Engineer: The target is an AAA+ ATPase domain-containing protein from a Nitrososphaerales archaeon.

Target sequence: MPRLQIKDLFGKRVVITGEVGTGKTRLLSKLIDEAALAYDSKVAVLDLAPEVQINPNTTVGASVKTYCKHLNQVNYLRPKVIYAPRVQGRNKEEVLNLASKNASTIEPLLVSLTSTPPDILFIDDLTIYLQAGKIDLLTTLISKVRTFIATAYKGKVLLDDKGSGLSELEDNMLKYLLNDSKLNILEVPL

Starting minibinder: QSAEELLEQFYYKMYEAAQSGDPEKMEELFDKYQEKMKKKGDPEMLEKLKEIYEDFLEKVESQ

Analyst: All structures and binding outcomes here are computed predictions, not measurements.

Engineer: The first trial makes binder substitutions E5Q, K13R and I52E. In helix 1, E5 touches target G21 and salt-bridges R26, while K13 meets target V157. In helix 3, I52 rests on target I54. Is this a predicted improvement?

Analyst: No, a large regression, with no reliable pose. Losing a salt bridge and charging a hydrophobic contact could both hurt.

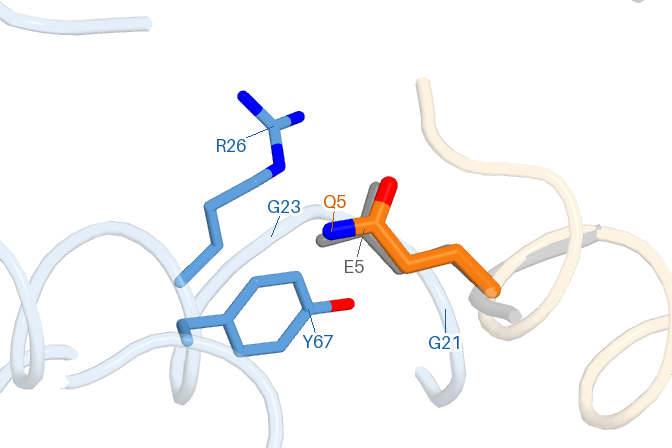
E5Q overlaid on the earlier pose near target G21 and R26, with the old side chain gray, the new orange and target residues blue. In every panel, a dashed line is a polar contact in that particular model; the text follows the consensus of the predictions, so the two can differ.

Engineer: Next come Q1W, E8H and E16I. Q1, in the opening loop, hydrogen-bonds to target G21's backbone; helix 1's E8 touches target G61, and E16 grazes V157. Does the modelled grip weaken or strengthen?

Analyst: It weakens sharply. With no dependable placement, the cause stays unclear.

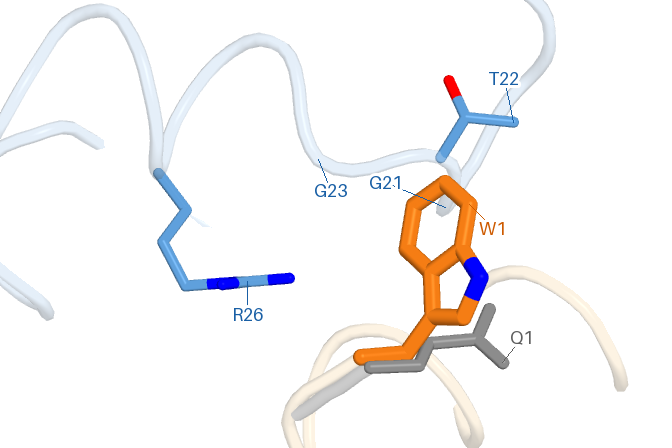
Q1W overlaid on the earlier pose near target G21 and R26.

Engineer: What about S2G, Y11I and I52Q? Loop residue S2 hydrogen-bonds to target Y67, helix 1's Y11 covers target I54 and V60, and I52 shares I54. Is predicted binding worse or better?

Analyst: Much worse, most likely, and the pose is uncertain. Glycine lacks serine's hydroxyl, and glutamine may suit that hydrophobic patch poorly.

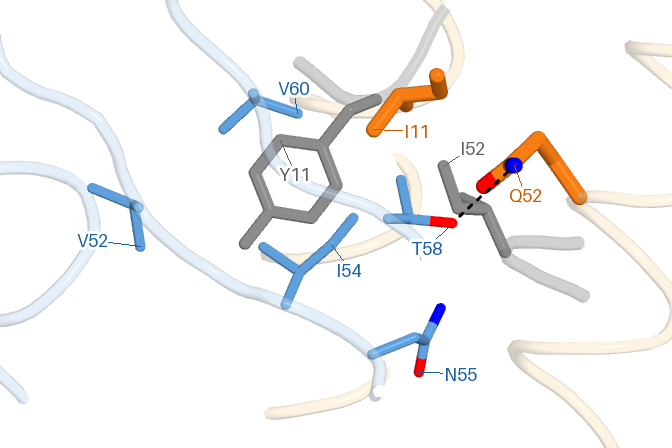
Y11I and I52Q near target I54 and V60.

Engineer: Now Y11L, Y15V and Q19D, along helix 1. Y11 covers target I54 and V60. Y15 lies against target V87, hydrogen-bonding to its backbone and K162. Q19 brushes target D160 and K162. Does the modelled complex strengthen or weaken?

Analyst: It strengthens, making this the current lead. L11 and V15 keep the hydrophobic contacts, and D19 salt-bridges target K162, despite the like charge of D160 nearby. Binder E4 and K48 gain hydrogen bonds to the target backbone. Together these may outweigh Y15's lost bonds.

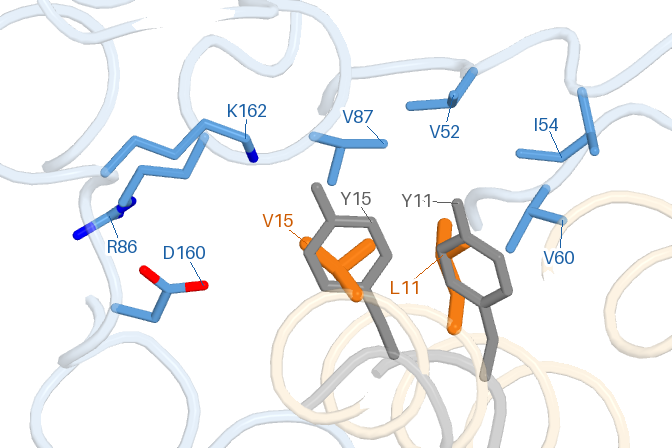
Y11L and Y15V near target I54, V60 and V87.

Engineer: From that lead, take E5I, L7F and E51K. E5 pairs with target R26, helix 1's L7 touches target V60, and helix 3's E51 hydrogen-bonds to target T58. Does predicted binding improve?

Analyst: No, it falls steeply, with no trustworthy pose. Isoleucine cannot pair with arginine, though the other substitutions may contribute.

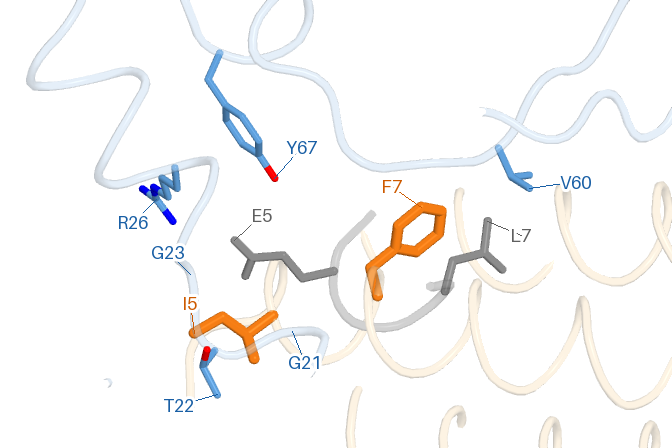
E5I and L7F near target R26 and V60.

Engineer: Consider E4N, D19K and E51D. Helix 1's E4 hydrogen-bonds to the backbone of target G61 and A62, D19 pairs with target K162, and E51 bonds to target T58. What happens to the predicted grip?

Analyst: It loosens greatly, leaving no clear placement. Lysine at 19 would face another lysine, so repulsion is plausible.

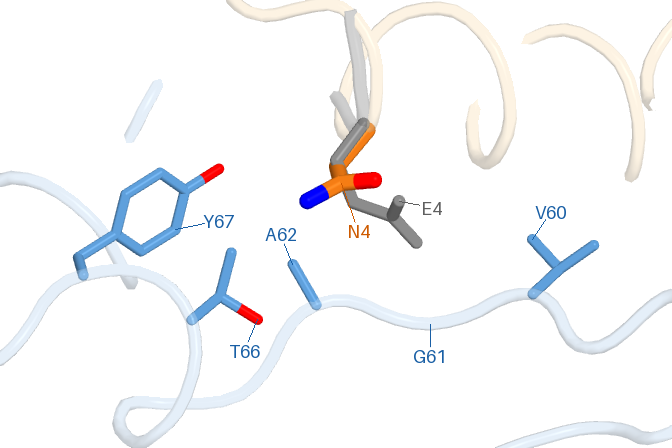
E4N overlaid on the earlier pose near target G61 and A62.

Engineer: And S2F, E4W and E51S? The old residues hydrogen-bond to target Y67, the G61–A62 backbone and T58, respectively. Worse or better in the prediction?

Analyst: Far worse, most likely. F2 leans on target R26, W4 covers V60 through A62, and S51 bonds to target N55 and T58. The rings' packing may not repay the lost hydrogen bonds.

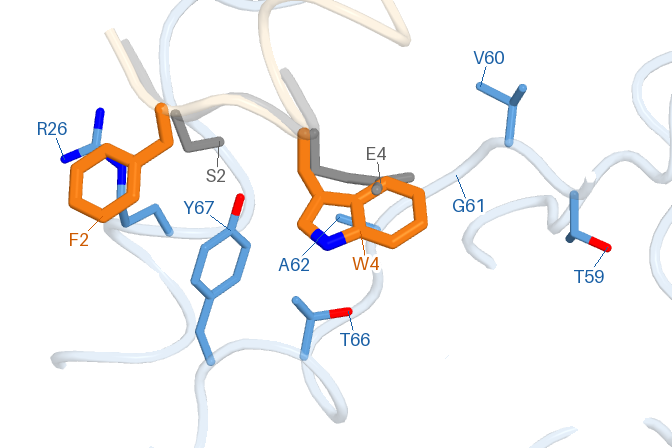
E4W and S2F near target R26, G61, A62 and Y67.

Engineer: Next are K13L, K48Q and D55I. K13 touches target V157. In helix 3, K48 meets target T58 and bonds to T59's backbone; D55 touches target I54 and bonds to N55. Is the computed complex stronger or weaker?

Analyst: Weaker. All three still pack, but positions 48 and 55 lose their hydrogen bonds, and binder E4 loses one too, which may explain it.

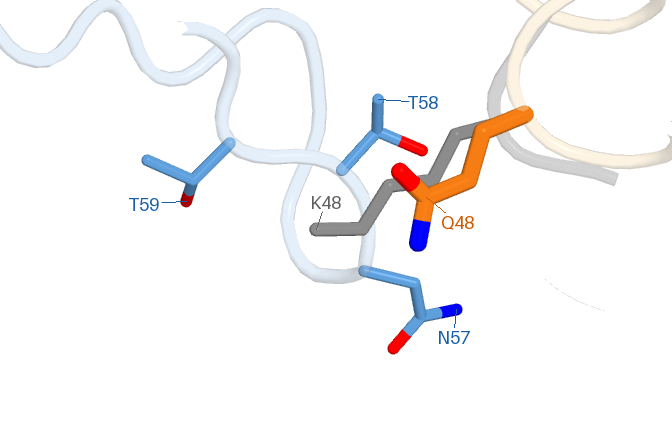
K48Q near target T58 and T59.

Engineer: Take Q9E, L11F and Y12L, in helix 1. Q9 bonds to target V20's backbone, L11 touches target I54 and V60, and Y12 spans target V20, V87 and L158. Is an improvement expected?

Analyst: No, a major regression. F11 adds target V52 and V87, but E9 loses the backbone bond and both L12 and V15 lose V87. Glutamate lacks glutamine's side-chain donor, and leucine may be too small at 12.

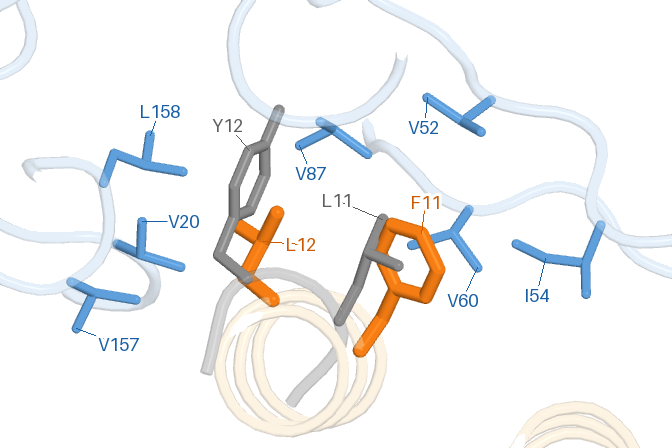
Y12L and L11F near target V20, V60, V87 and L158.

Engineer: Now E5Q, K48R and I52E. E5 pairs with target R26, K48 meets target T58 and T59, and I52 touches target I54 and V60. Does the modelled grip loosen or tighten?

Analyst: It loosens drastically, with no credible pose. E5Q and I52E also appear together in the first trial, casting suspicion on the pair without separating them.

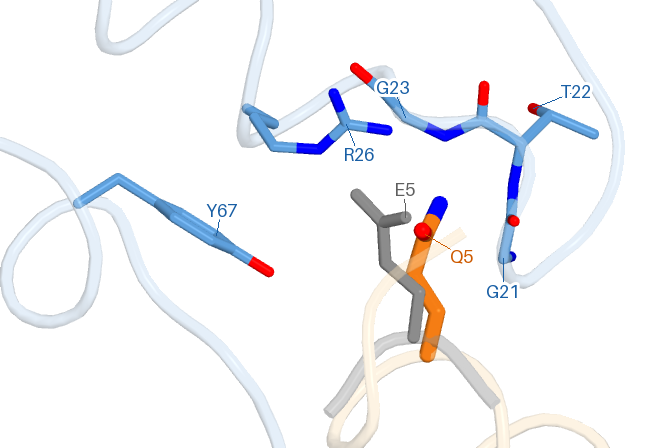
E5Q overlaid on the earlier pose near target G21 and R26.

Engineer: What of Q1R, E4D and Q9R? These positions bond to the target backbone at G21, G61–A62 and V20, respectively. Does predicted binding get worse or better?

Analyst: Worse, most likely. Both arginines keep their hydrogen bonds, but D4 merely touches target A62, perhaps being too short to bond.

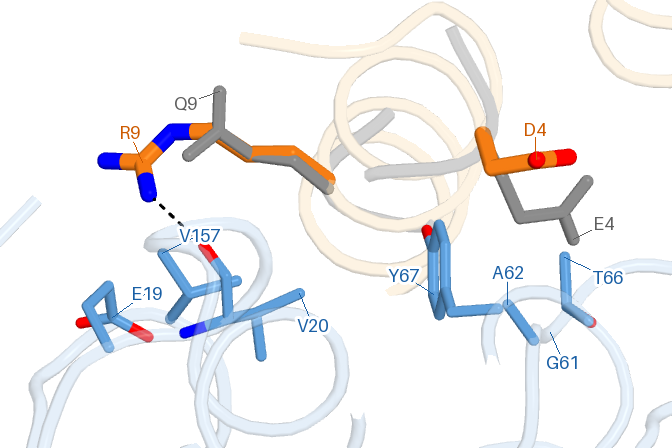
E4D and Q9R near target V20, G61 and A62.

Engineer: Then Q34R, E51D and D55N. Helix 2's Q34 has no lasting target contact, E51 bonds to target T58, and D55 meets target I54 and N55. Does the computed complex strengthen or weaken?

Analyst: It strengthens, and this becomes the current lead. D51 keeps its bond and now packs against target T58, possibly a snugger fit. Binder N55 touches only I54, and R34 still has no steady contact. With some contacts lost, the gain is not well explained.

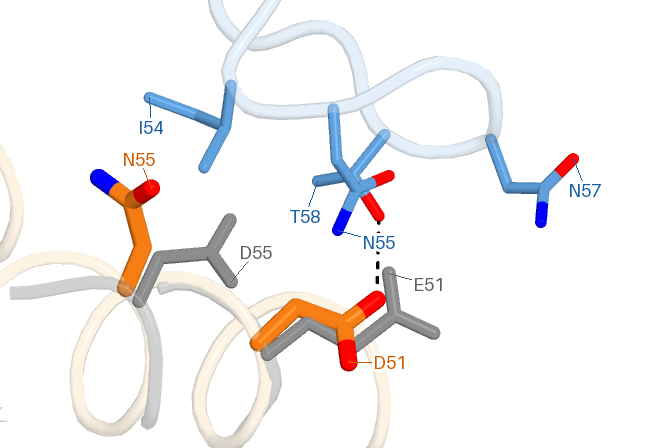
E51D and D55N near target I54, N55 and T58.

Engineer: On that design, consider E16A, I52V and F56I. Here E16 touches target D160, I52 touches target V60, and helix 3's F56 skims target I54. Is that a predicted improvement?

Analyst: Yes, and all three carry forward. A16 only grazes the target, and removing an acid beside D160 may ease repulsion. Binder V52 meets target I54, while I56 has no steady contact. Binder L11 gains target V87, and binder N55 bonds to I54's backbone.

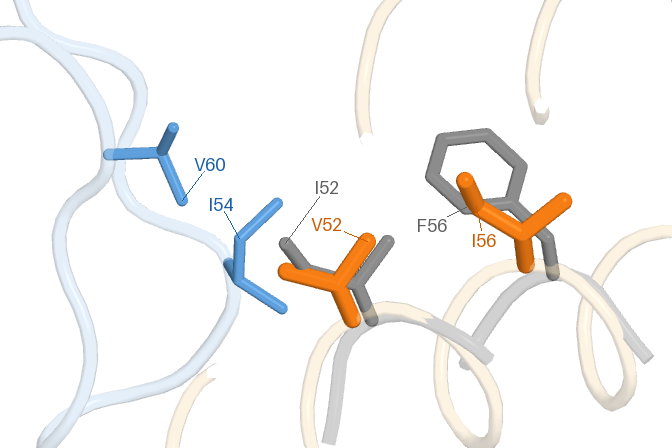
I52V and F56I near target I54 and V60.

Engineer: Next, L7H, K13I and D19E. L7 touches target V60, K13 touches V157, and D19 sits by target D160 and K162. How does the expected grip change?

Analyst: It weakens severely, and no pose is convincing. Polar histidine may suit V60 poorly, and the longer acid might approach D160.

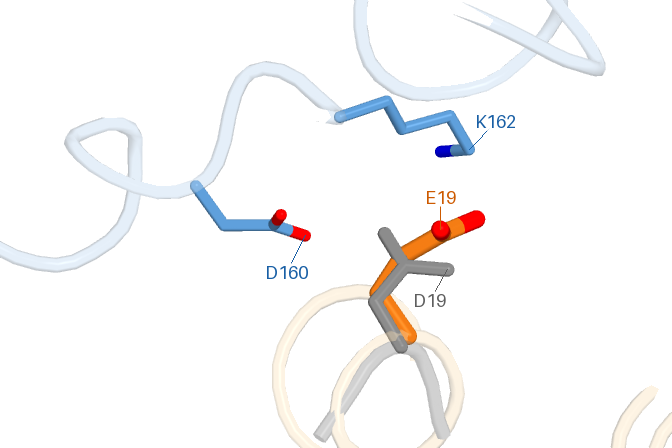
D19E overlaid on the earlier pose near target D160 and K162.

Engineer: How about Q1E, L11T and A16L? Q1 bonds to target G21, L11 contacts target V52, V60 and V87, and A16 brushes target V157 and D160. Is modelled binding worse or better?

Analyst: Much worse, most likely. L16 packs against target V157, but E1 loses its bond and T11 reaches only target I54 and V60. Threonine may be too small and polar for this patch.

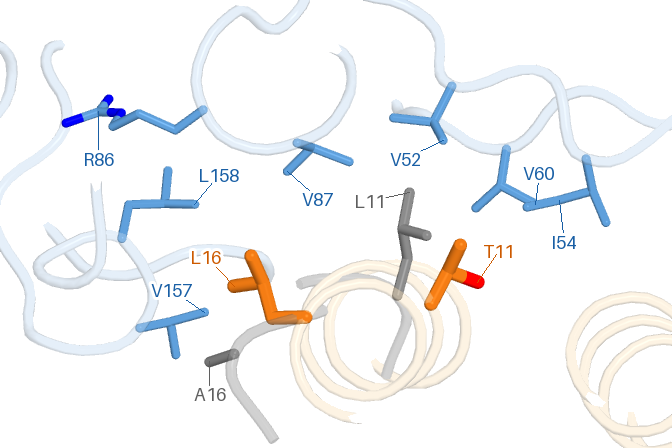
L11T and A16L near target V60, V87 and V157.

Engineer: Now L11F, A16G and D19Y. L11 meets target V52, V60 and V87, A16 lightly touches the target, and D19 pairs with target K162. Is the predicted complex stronger or weaker?

Analyst: Weaker. F11 adds target I54, G16 loses contact, and Y19 packs against target D160 and K162 without a salt bridge. That loss could matter, as could glycine destabilizing the helix.

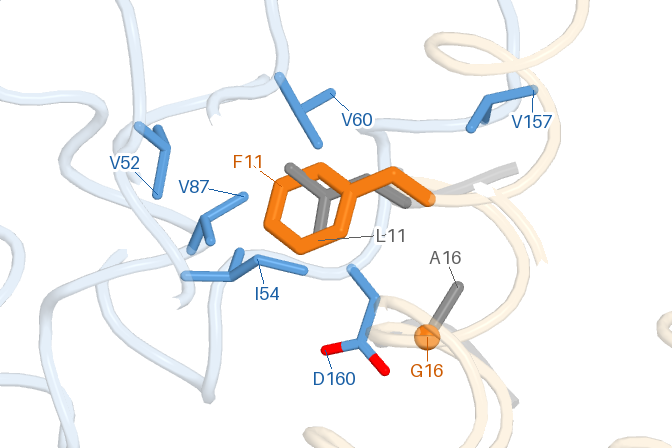
L11F and A16G near target I54, V60, V87 and V157.

Engineer: Take E4V, K13I and D19Y, whose old residues meet target A62, V157 and K162, respectively. Does computed binding improve?

Analyst: No, it regresses, and the pose changes. V4 loses contact, I13 keeps target V157, and Y19 moves to target V52, V87 and Q88. The salt bridge may have helped position the helix.

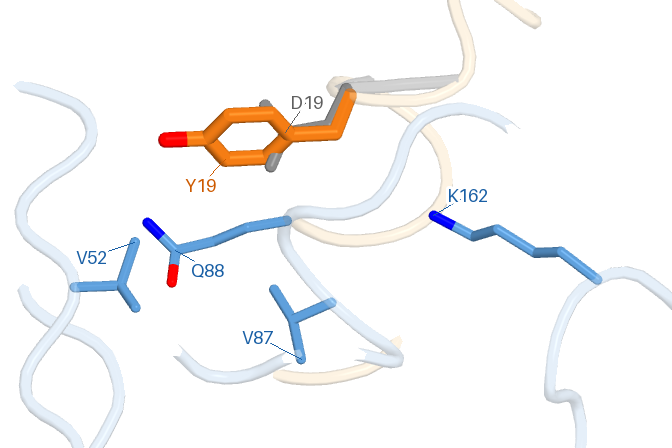
D19Y, with the old binder overlaid on the new pose, near target V52, V87, Q88 and K162.

Engineer: And K13L, D51S and V52F? K13 touches target V157, D51 bonds to target T58, and binder V52 rests on target I54. Does the predicted grip weaken or strengthen?

Analyst: It weakens greatly, without a reliable pose. Phenylalanine may crowd target I54, but its effect is not isolated.

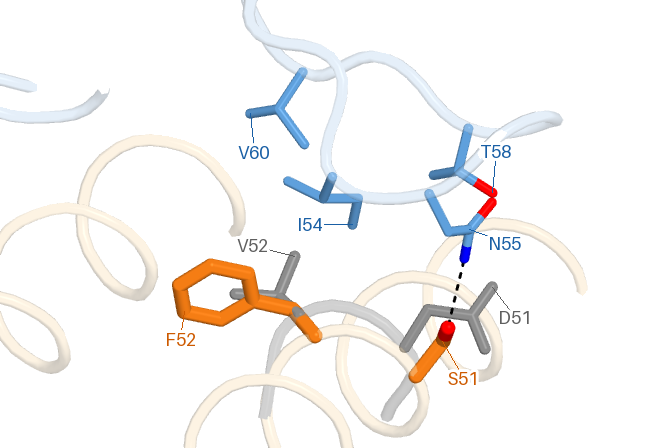
D51S and V52F near target I54 and T58.

Engineer: Which design is best overall?

Analyst: The one combining Y11L, Y15V, E16A, Q19D, Q34R, E51D, I52V, D55N and F56I. It has a confidently modelled interface and is predicted to bind far better than the start.

Final sequence: QSAEELLEQFLYKMVAAADSGDPEKMEELFDKYREKMKKKGDPEMLEKLKDVYENILEKVESQ

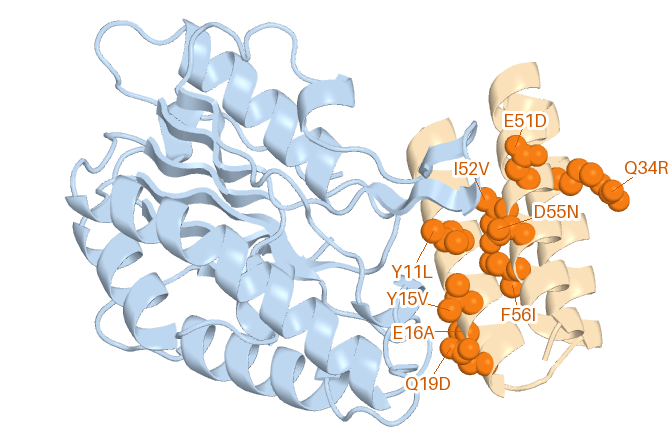
The final complex, with the target pale blue, the binder pale orange and side chains differing from the start as orange spheres.

Engineer: What does this target want from a binder?

Analyst: Substitutions come in groups, so individual preferences are inferences. The predictions favor a hydrophobic face of binder L7, L11, V15 and V52 against target V52, I54, V60 and V87, with aromatic Y12 spanning target V20, V87 and L158.

Around it, they favor acids at binder positions 5 and 19, pairing with target R26 and K162. They also favor hydrogen bonds from binder Q1, S2, Q9, D51 and N55 to target G21, Y67, V20, T58 and I54, respectively, along with keeping binder E4, K13 and K48 and a small alanine at 16.

They disfavor polar residues at 7, 11 or 52, giving up either salt bridge, and adding bulky aromatics, even where these make extra contacts.